# Side-chain chemistry at the interface of a minibinder and a C_GCAxxG_C_C family protein

A methionine, flexible and nonpolar, lies at the centre of the site considered here on the target, a bacterial C_GCAxxG_C_C family protein. Around it are a proline, a phenylalanine, charged helical residues and loops with accessible backbone. The binder is a helical minibinder of 76 residues. All structures and outcomes described here come from computation, not from measurement.

Target sequence: MNKAECSEQCFLSGFNCAQAVFSTYSGELGLDPELALKIAGSFGGGMGHIGETCGAVTGAIMLIGLKHGKVRVDDTAAKEKTYTLVQEYKRQFVELNGSIRCKELLGYDISVPKEMSAAGEKNLFKTICPKLVRDSSEIVEKLLYLK

Starting binder sequence: SMEEEMERELKRLGLKNLTQVEEYVFVIMFDYQDKNGGKLASLEEAKKVMDNYPNFFDMREVARTLEFFKRVGFIR

Modelled complex:
């Protein structure tokens, strides 16, 4: 099973989208697995159920930062590289899925309990969200030369 | 409206100051029961409904919430 499939299975097992994408690849970049799950955990549900940026997207953006992020204030080259990678990641993800916002990807604002209820009734968390996790994982894996 | 019906049910049951998890579970189960002719869901049926939302809630907290809702008569 390739890592993008592992990421999808991580989501289906009950972890959120951000945990699934981030934790699947972060160990290869030297991050402790429990720490990866904690850091990513608040980004699920479009950032803590706000319904904004999809957790599959934030998970990938965190991987870009983990691999290439600047650690000195004046590291302009690292900043430019990470921002360029984020922009290319977004372009590819939007081409496949139409948006980076959870509420737009699902068609429901999960910060509103009735809309979360409707999305679950339509099985979107078991159909759309696993695909988003897989797509995000495949894009970031290629962009960062992981595996 | 559905919102007015939910408010009446909360008042009838004496439910105030719900936690965020309790509010989501209430709305999900209210919608479910409404679409099933107003029939109260059993505890087991409610657990199956909540299985559609596993990535959003701590399932121990969901279980406690469903037990609480059974005790107050929102589900059976």
């Amino acid at each position: 099973m390739n890592k993008a499939e592992c990421s999808e299975q991580c989501f289906l097992s009950g972890f959120n989208c951000a945990q699934a994408v981030f934790s699947t690849y972060s160990g290869e970049l030297g991050l402790d697995p429990e720490l990866a799950l904690k850091i990513a955990g608040s980004f699920g549900g479009g950032m803590g159920h706000i319904g904004e940026t999809c957790g599959a997207v934030t998970g990938a953006i965190m991987l870009i930062g983990l691999k290439h992020g600047k650690v000195r204030v004046d590291d302009t080259a690292a900043k430019e590289k990470t921002y360029t990678l984020v922009q290319e990641y977004k372009r590819q993800f939007v081409e496949l899925n139409g948006s980076i916002r959870c509420k737009e990807l699902l068609g429901y604002d999960i910060s509103v309990p009735k809309e979360m209820s409707a999305a679950g009734e339509k099985n979107l968390f078991k159909t759309i969200c696993p695909k988003l996790v897989r797509d995000s994982s495949e894009i970031v894996e290629k962009l960062l030369y992981l595996k | 409206s559905m919102e007015e019906e939910m408010e009446r049910e909360l008042k009838r049951l004496g439910l105030k100051n719900l936690t965020q998890v309790e509010e989501y579970v209430f709305v999900i189960m209210f919608d479910y029961q409404d679409k099933n002719g107003g029939k109260l869901a059993s505890l087991e049926e409610a657990k199956k409904v909540m299985d559609n939302y596993p990535n959003f809630f701590d399932m121990r907290e969901v279980a406690r919430t469903l037990e609480f809702f059974k005790r107050v008569g929102f589900i059976r």

At the outset, the binder's second helix runs along target Pro113, Lys114, Ser117 and Glu121, while its third reaches target Phe125, His49 and the region around Gly14. The two helices converge on target Met116. Each design is made from the running best and compared with it, and replacements are carried forward only where stated.

## The aromatic residues around target Met116

The first design, F56Q, has essentially unaltered computed binding. In the third helix, binder Phe56 rests against target His49, Ile110, Met116 and Phe125, with a hydrogen bond from its backbone to His49. Glutamine gives up Ile110, keeps the backbone bond and the contacts with Met116 and Phe125, and adds a side-chain hydrogen bond to His49. Binder Asn52 and Pro54 also come to meet target Gly120 and Lys126, respectively. These gains plausibly offset the loss of the ring.

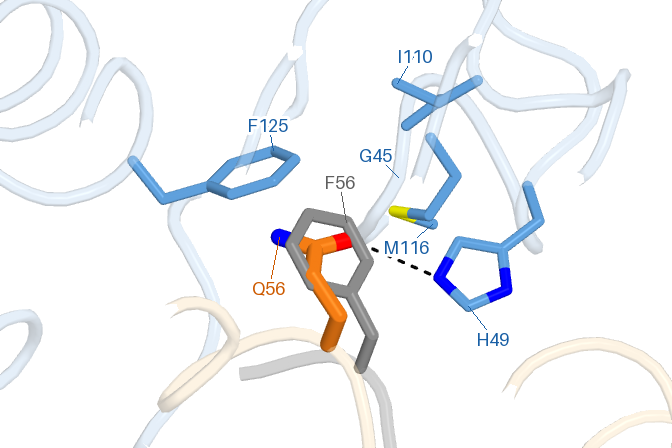
F56Q beside target Gly45, His49, Ile110, Met116 and Phe125, with the old side chain gray, the new one orange and target residues blue. Here and below, any dashes link polar atoms that lie close in one sampled model; the text counts only contacts that most of the models share.

In the Y24L variant, the binder's predicted hold on the target is weaker. Tyr24, in the binder's second helix, hydrogen-bonds to the backbone of target Ile110 and Ser111 and lies against Pro113 and Met116. Leucine has neither the reach nor the hydroxyl for this double role, a likely explanation, although the variant cannot be placed reliably on the target.

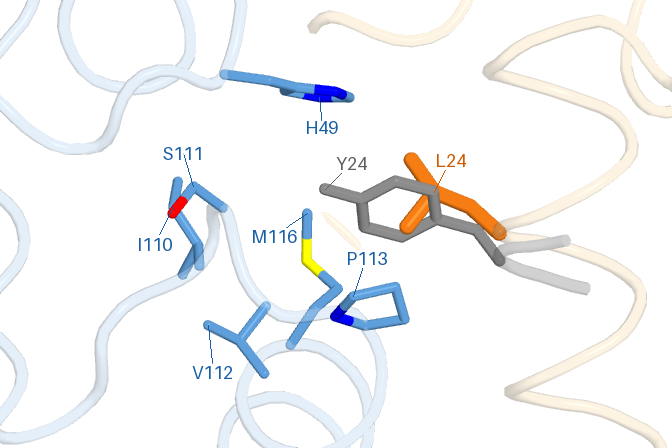
Y24L with target His49, Ile110, Ser111, Val112, Pro113 and Met116.

## The rim and the scaffold behind it

The replacement K35D keeps modelled binding steady. Binder Lys35, in the second helix, forms a salt bridge with target Glu121, whereas aspartate puts a like charge near it. Tolerance of this reversal suggests that the pair contributes little, perhaps because water screens it.

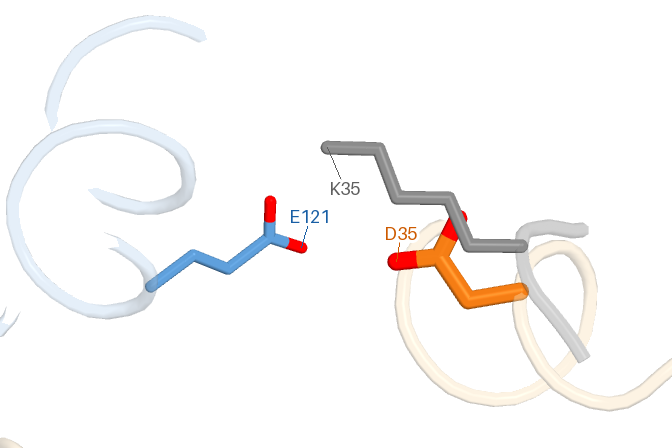
K35D next to target Glu121.

The F68K replacement is expected to leave the binder far better able to bind, and this design becomes the running best. Position 68 lies in the binder's fourth helix, where neither phenylalanine nor lysine makes lasting contact with the target. An effect on the binder's own fold or surface is conceivable, but the contacts do not explain the gain.

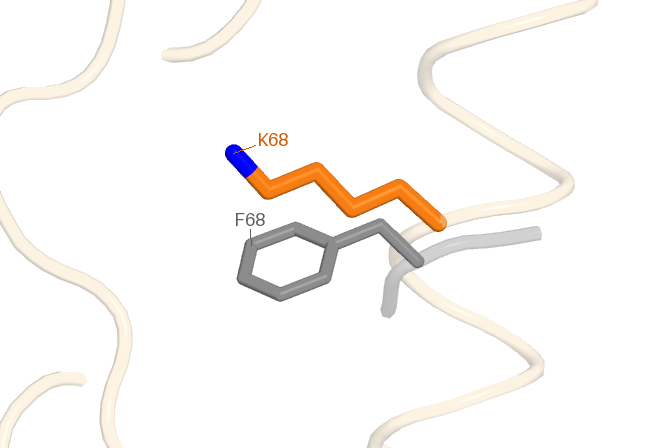
F68K, with no target residue near enough to be drawn.

## The third helix and its neighbours

For N55S, the computed result is weaker binding. Binder Asn55 touches target Phe11 and hydrogen-bonds to the backbone of Phe11 and Phe15, while serine merely rests against target Asn16. The longer amide, which can both donate and accept hydrogen bonds, probably reaches backbone groups that a short hydroxyl cannot.

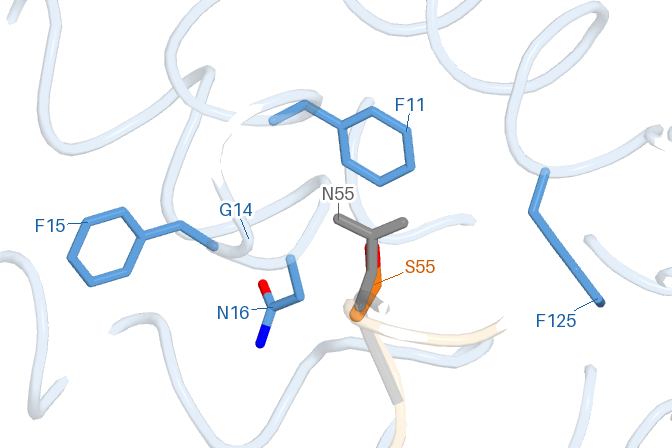
N55S among target Phe11, Gly14, Phe15, Asn16 and Phe125.

With I28L and Y53A together, the predicted hold is far weaker. Binder Ile28, in the second helix, meets target Ser117. Binder Tyr53 spreads across target Met116, Ser117, Gly120 and Phe125 and bonds to the Ser117 backbone. No dependable arrangement of the new complex emerges. Removing the broad ring is the more drastic chemical change, but the two effects cannot be separated.

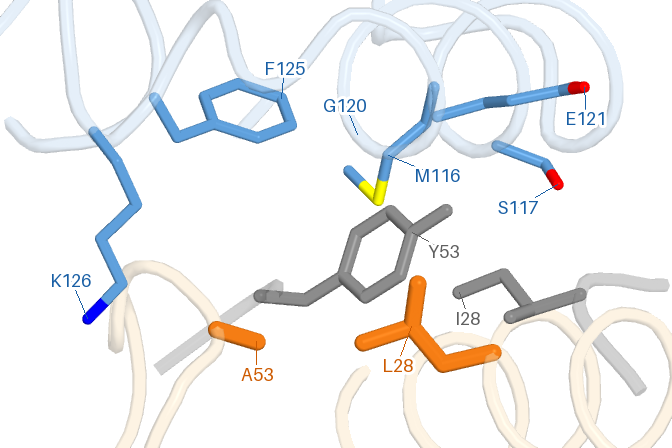
Y53A and I28L with target Met116, Ser117, Gly120, Glu121, Phe125 and Lys126.

Combining D31Q with N52W sharply lowers modelled binding. Binder Asp31, in the second helix, forms a salt bridge with target Lys114 and a hydrogen bond with Ser117. Glutamine retains the hydrogen bond and touches the lysine, but without pairing charges. At binder position 52, tryptophan trades a hydrogen bond to target Lys126 for contact with Gly120 and Glu121. Either lost polar interaction, or the added bulk, could be responsible.

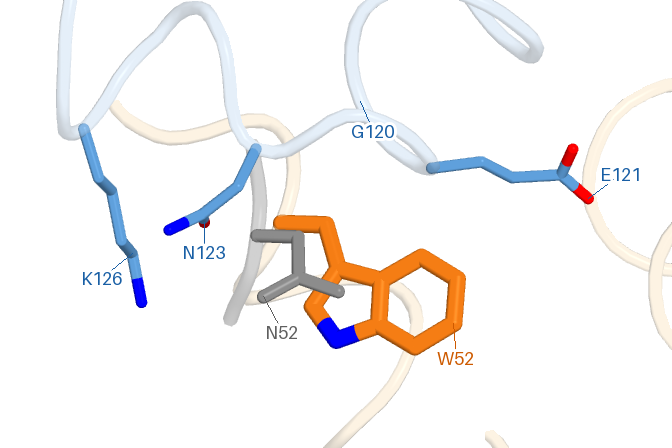
N52W near target Gly120, Glu121, Asn123 and Lys126.

The pair M2E and F56Q is predicted to leave the binder better able to bind, and both enter the running best. In the binder's first helix, Met2 only grazes target Lys114, whereas glutamate forms a salt bridge with it. Binder Gln56 again adds a hydrogen bond to target His49 and leaves Ile110. Elsewhere, binder Asn52 and Pro54 gain contact with target Gly120 and Phe125, respectively, and binder Tyr24 loses its bond to target Ser111. The earlier neutrality of F56Q hints at a role for Glu2, but that result precedes F68K, and M2E is not tested alone.

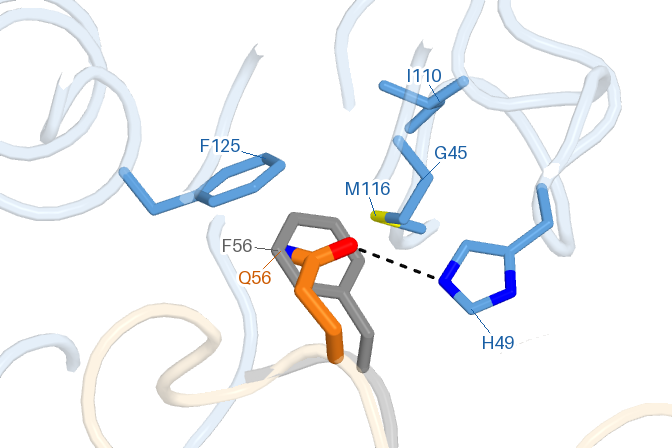
F56Q with target Gly45, His49, Ile110, Met116 and Phe125.

## The surface facing target Pro113 and Lys114

Computation gives much weaker binding for V27Y. Binder Val27, in the second helix, fits against target Pro113 and Lys114. Tyrosine keeps these contacts and extends to Ser117, but binder Glu23 leaves target Pro113. Binder Asp31 also loses its bonds to target Lys114 and Ser117 and ends up near the like charge of Glu121. The ring appears too large for the space and seems to displace its neighbours.

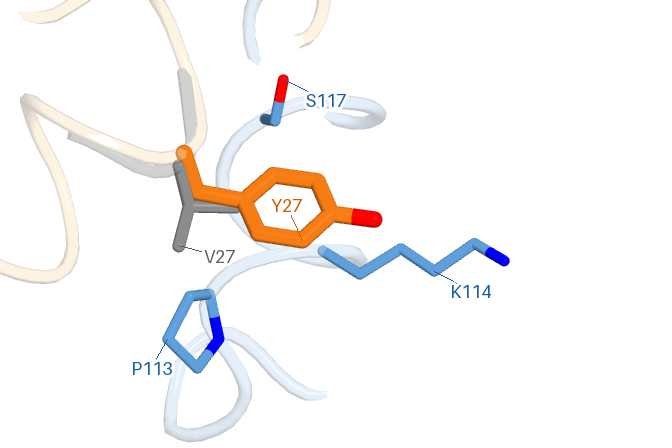
V27Y against target Pro113, Lys114 and Ser117.

In the V27T variant, the modelled hold is about the same. Threonine branches like valine, has nearly the same size and meets the same target residues, Pro113 and Lys114. Set beside the tyrosine result, this suggests that compactness matters more here than strict hydrophobicity.

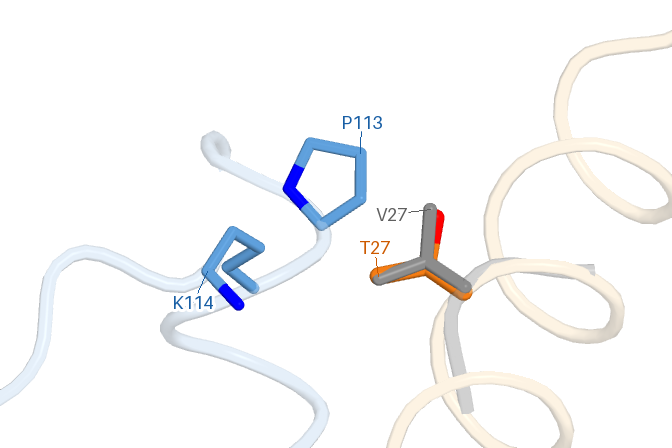
V27T against target Pro113 and Lys114.

## The flanks of the central patch

Together, P54K and F57L keep predicted binding steady. Binder Pro54 lies against target Phe125 and Lys126, while lysine meets Gly14 instead. In the loop after the third helix, binder Phe57 contacts target His49 and Met116, but leucine only brushes His49. Binder Asp51, Asn52 and Asn55 also lose their respective contacts with target Lys126, Gly120 and Gly14. These interactions may be dispensable, or the replacements may compensate for each other.

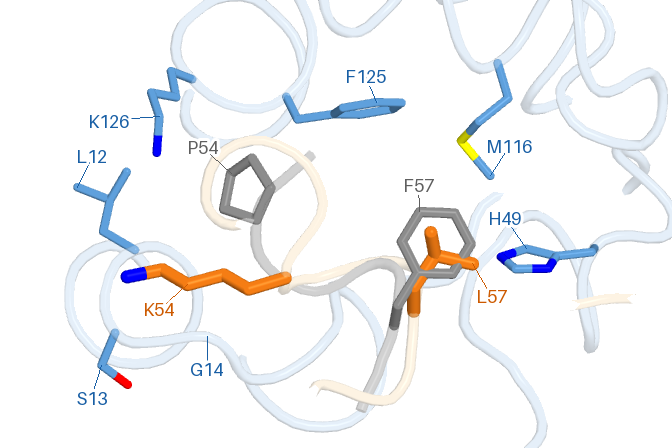
P54K and F57L with target Leu12, Ser13, Gly14, His49, Met116, Phe125 and Lys126.

The E23F design is expected to be less able to bind the target. Both glutamate and phenylalanine at this position in the binder's second helix touch target Pro113, and binder Asn55 gains contact with target Phe15. Aromatic rings often sit well on proline, so the contacts leave the decline unexplained.

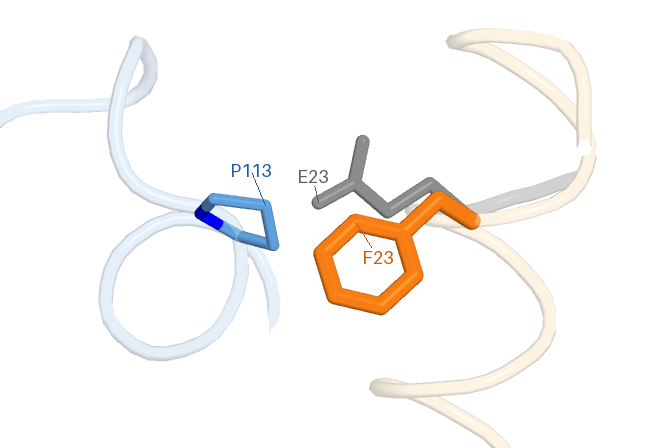
E23F beside target Pro113.

For E2Q, computed binding is essentially unaltered. The salt bridge from binder Glu2 to target Lys114 gives way to a hydrogen bond and close contact with the same lysine. A neutral polar partner apparently serves as well as a charged one. The running best retains glutamate.

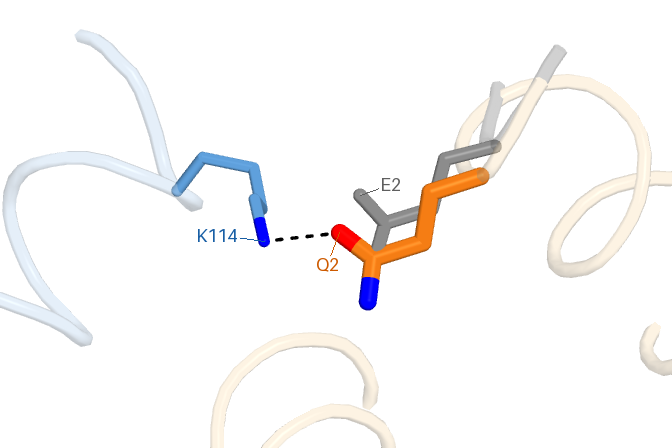
E2Q beside target Lys114.

In the F57W variant, the binder's predicted hold is much the same. Tryptophan covers target His49 and Met116 as phenylalanine does. Binder Tyr24 regains its bond to the target Ser111 backbone, and binder Asn55 meets target Phe15. The loop seems to have room for a larger ring without profiting from it.

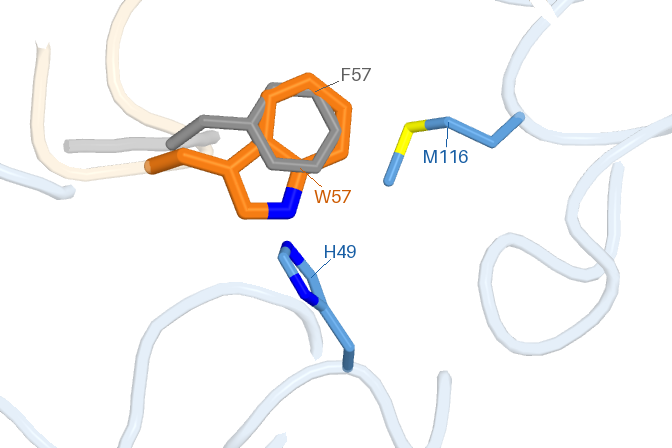
F57W with target His49 and Met116.

The replacement P54M raises modelled binding and joins the running best. Methionine meets target Gly14 in place of Phe125 and Lys126, and binder Tyr53 gains a hydrogen bond to the backbone of target Glu121. Binder Asp51, Asn52 and Asn55 lose the same contacts as in the design containing P54K. Removing proline may let the third helix settle differently. That alone is an incomplete account, since lysine also removes it and, in company with F57L, brings neither the new bond nor a gain.

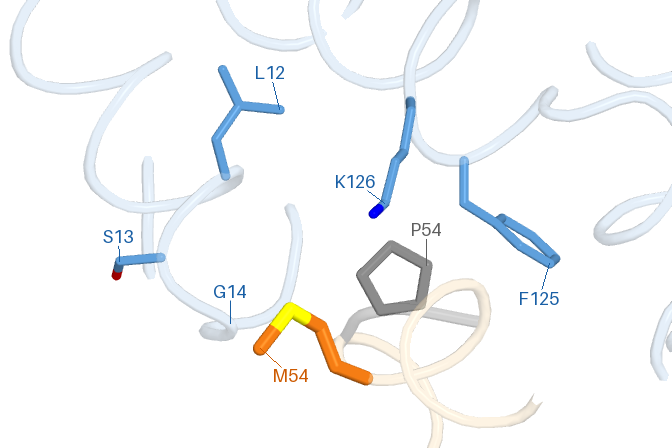
P54M among target Leu12, Ser13, Gly14, Phe125 and Lys126.

The combination of I28L and F57W is predicted to leave the binder less able to bind. Leucine still meets target Ser117, and tryptophan still meets His49 and Met116. However, binder Glu23 leaves target Pro113, binder Tyr53 loses its bond to target Glu121, and the backbone of binder Gln56 releases target His49, while binder Asn55 gains contact with target Gly14. Since F57W alone is neutral before P54M, suspicion falls on the altered branching at position 28, though a joint effect remains possible.

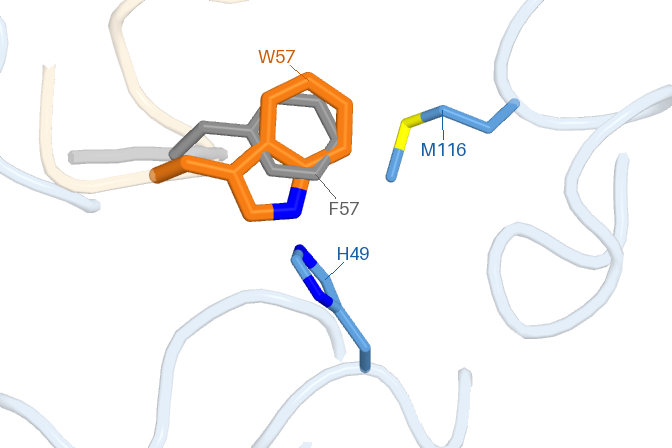
F57W beside target His49 and Met116.

## The central patch and its hydrogen bonds

The computed outcome of Y24S is far weaker binding. Serine keeps no persistent contact with the target, forfeiting the tyrosine's bonds to target Ile110 and Ser111 and its cover of Pro113 and Met116. Binder Glu23 also parts from target Pro113. A hydroxyl is apparently of little use here without the ring that carries it to the target backbone.

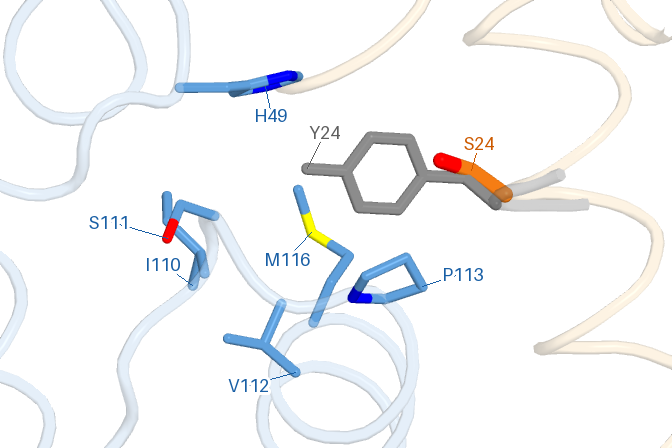
Y24S with target His49, Ile110, Ser111, Val112, Pro113 and Met116.

In the Q56A variant, the modelled hold is weaker. Alanine preserves the backbone bond to target His49 and the contact with Met116, but loses the side-chain bond to His49 and no longer reaches Phe125. Added contact between binder Glu2 and target Lys114 does not make up the difference. As phenylalanine and glutamine both serve, this position probably needs enough length to engage the target's histidine and phenylalanine together.

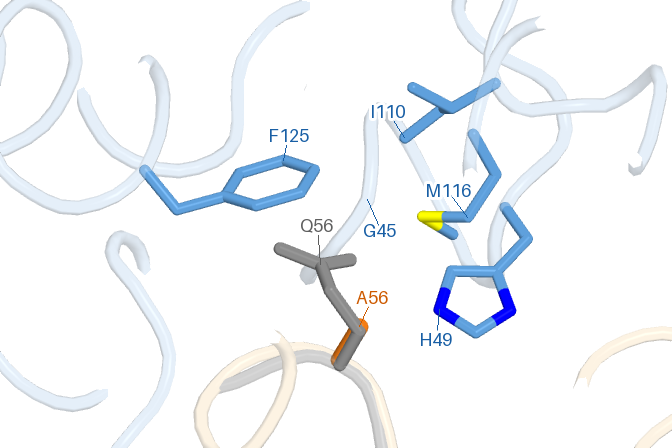
Q56A with target Gly45, His49, Ile110, Met116 and Phe125.

Pairing Y24Q with Y53S greatly lowers predicted binding. In the running best, both binder tyrosines lean on target Met116, with Tyr24 bonded to the target backbone at Ile110 and Ser111, and Tyr53 at Ser117 and Glu121. The variant's position on the target is too uncertain for contacts to be assigned. The result agrees with the other replacements of Tyr24, but leaves the share due to Tyr53 unresolved.

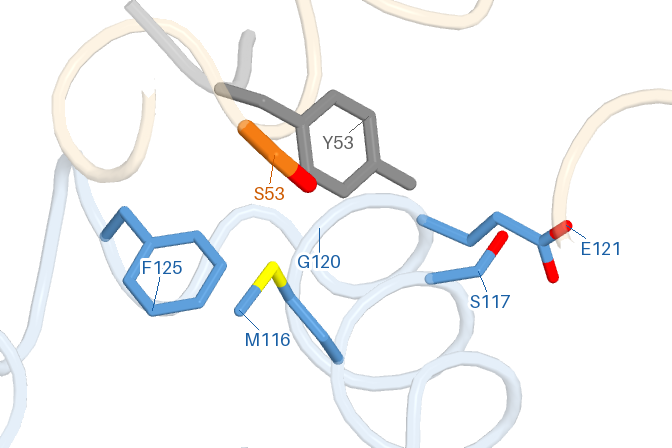
Y53S with target Met116, Ser117, Gly120, Glu121 and Phe125.

## The interface as a whole

The best design overall carries M2E, P54M, F56Q and F68K. It is predicted to bind far better than the starting binder, and its interface is modelled with confidence.

Final binder sequence: SEEEEMERELKRLGLKNLTQVEEYVFVIMFDYQDKNGGKLASLEEAKKVMDNYMNQFDMREVARTLEKFKRVGFIR

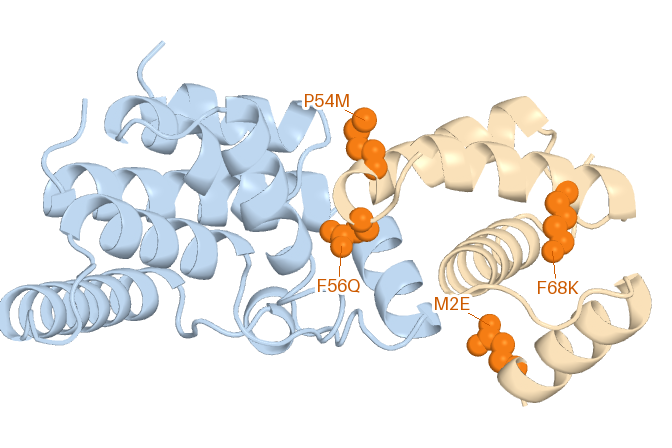
The final complex, with the target pale blue, the binder pale orange and the side chains that differ from the start as orange spheres.

The predictions favor a binder that flanks target Met116 with tyrosines, each combining a broad ring contact with hydrogen bonds to the target backbone. The evidence is direct for binder Tyr24, whereas Tyr53 is replaced only in pairs. Around this core, the binder does best with a compact valine or threonine at position 27, asparagine at 55 to reach the target backbone, and glutamine or phenylalanine at 56. Target Lys114 is well served by binder Asp31 together with glutamate or glutamine at position 2. Methionine at binder position 54 and lysine at 68 are also favored, the latter strongly and for reasons that the interface does not reveal.

Binder position 35 tolerates a charge reversal, and position 57 accepts tryptophan as a single change. The predictions argue against smaller residues at binder position 24, a bulky ring at 27, phenylalanine at 23, serine at 55 and alanine at 56. They also counsel caution in replacing binder Ile28, Asp31, Asn52 or Tyr53, each of which is altered only in paired designs with weaker computed binding.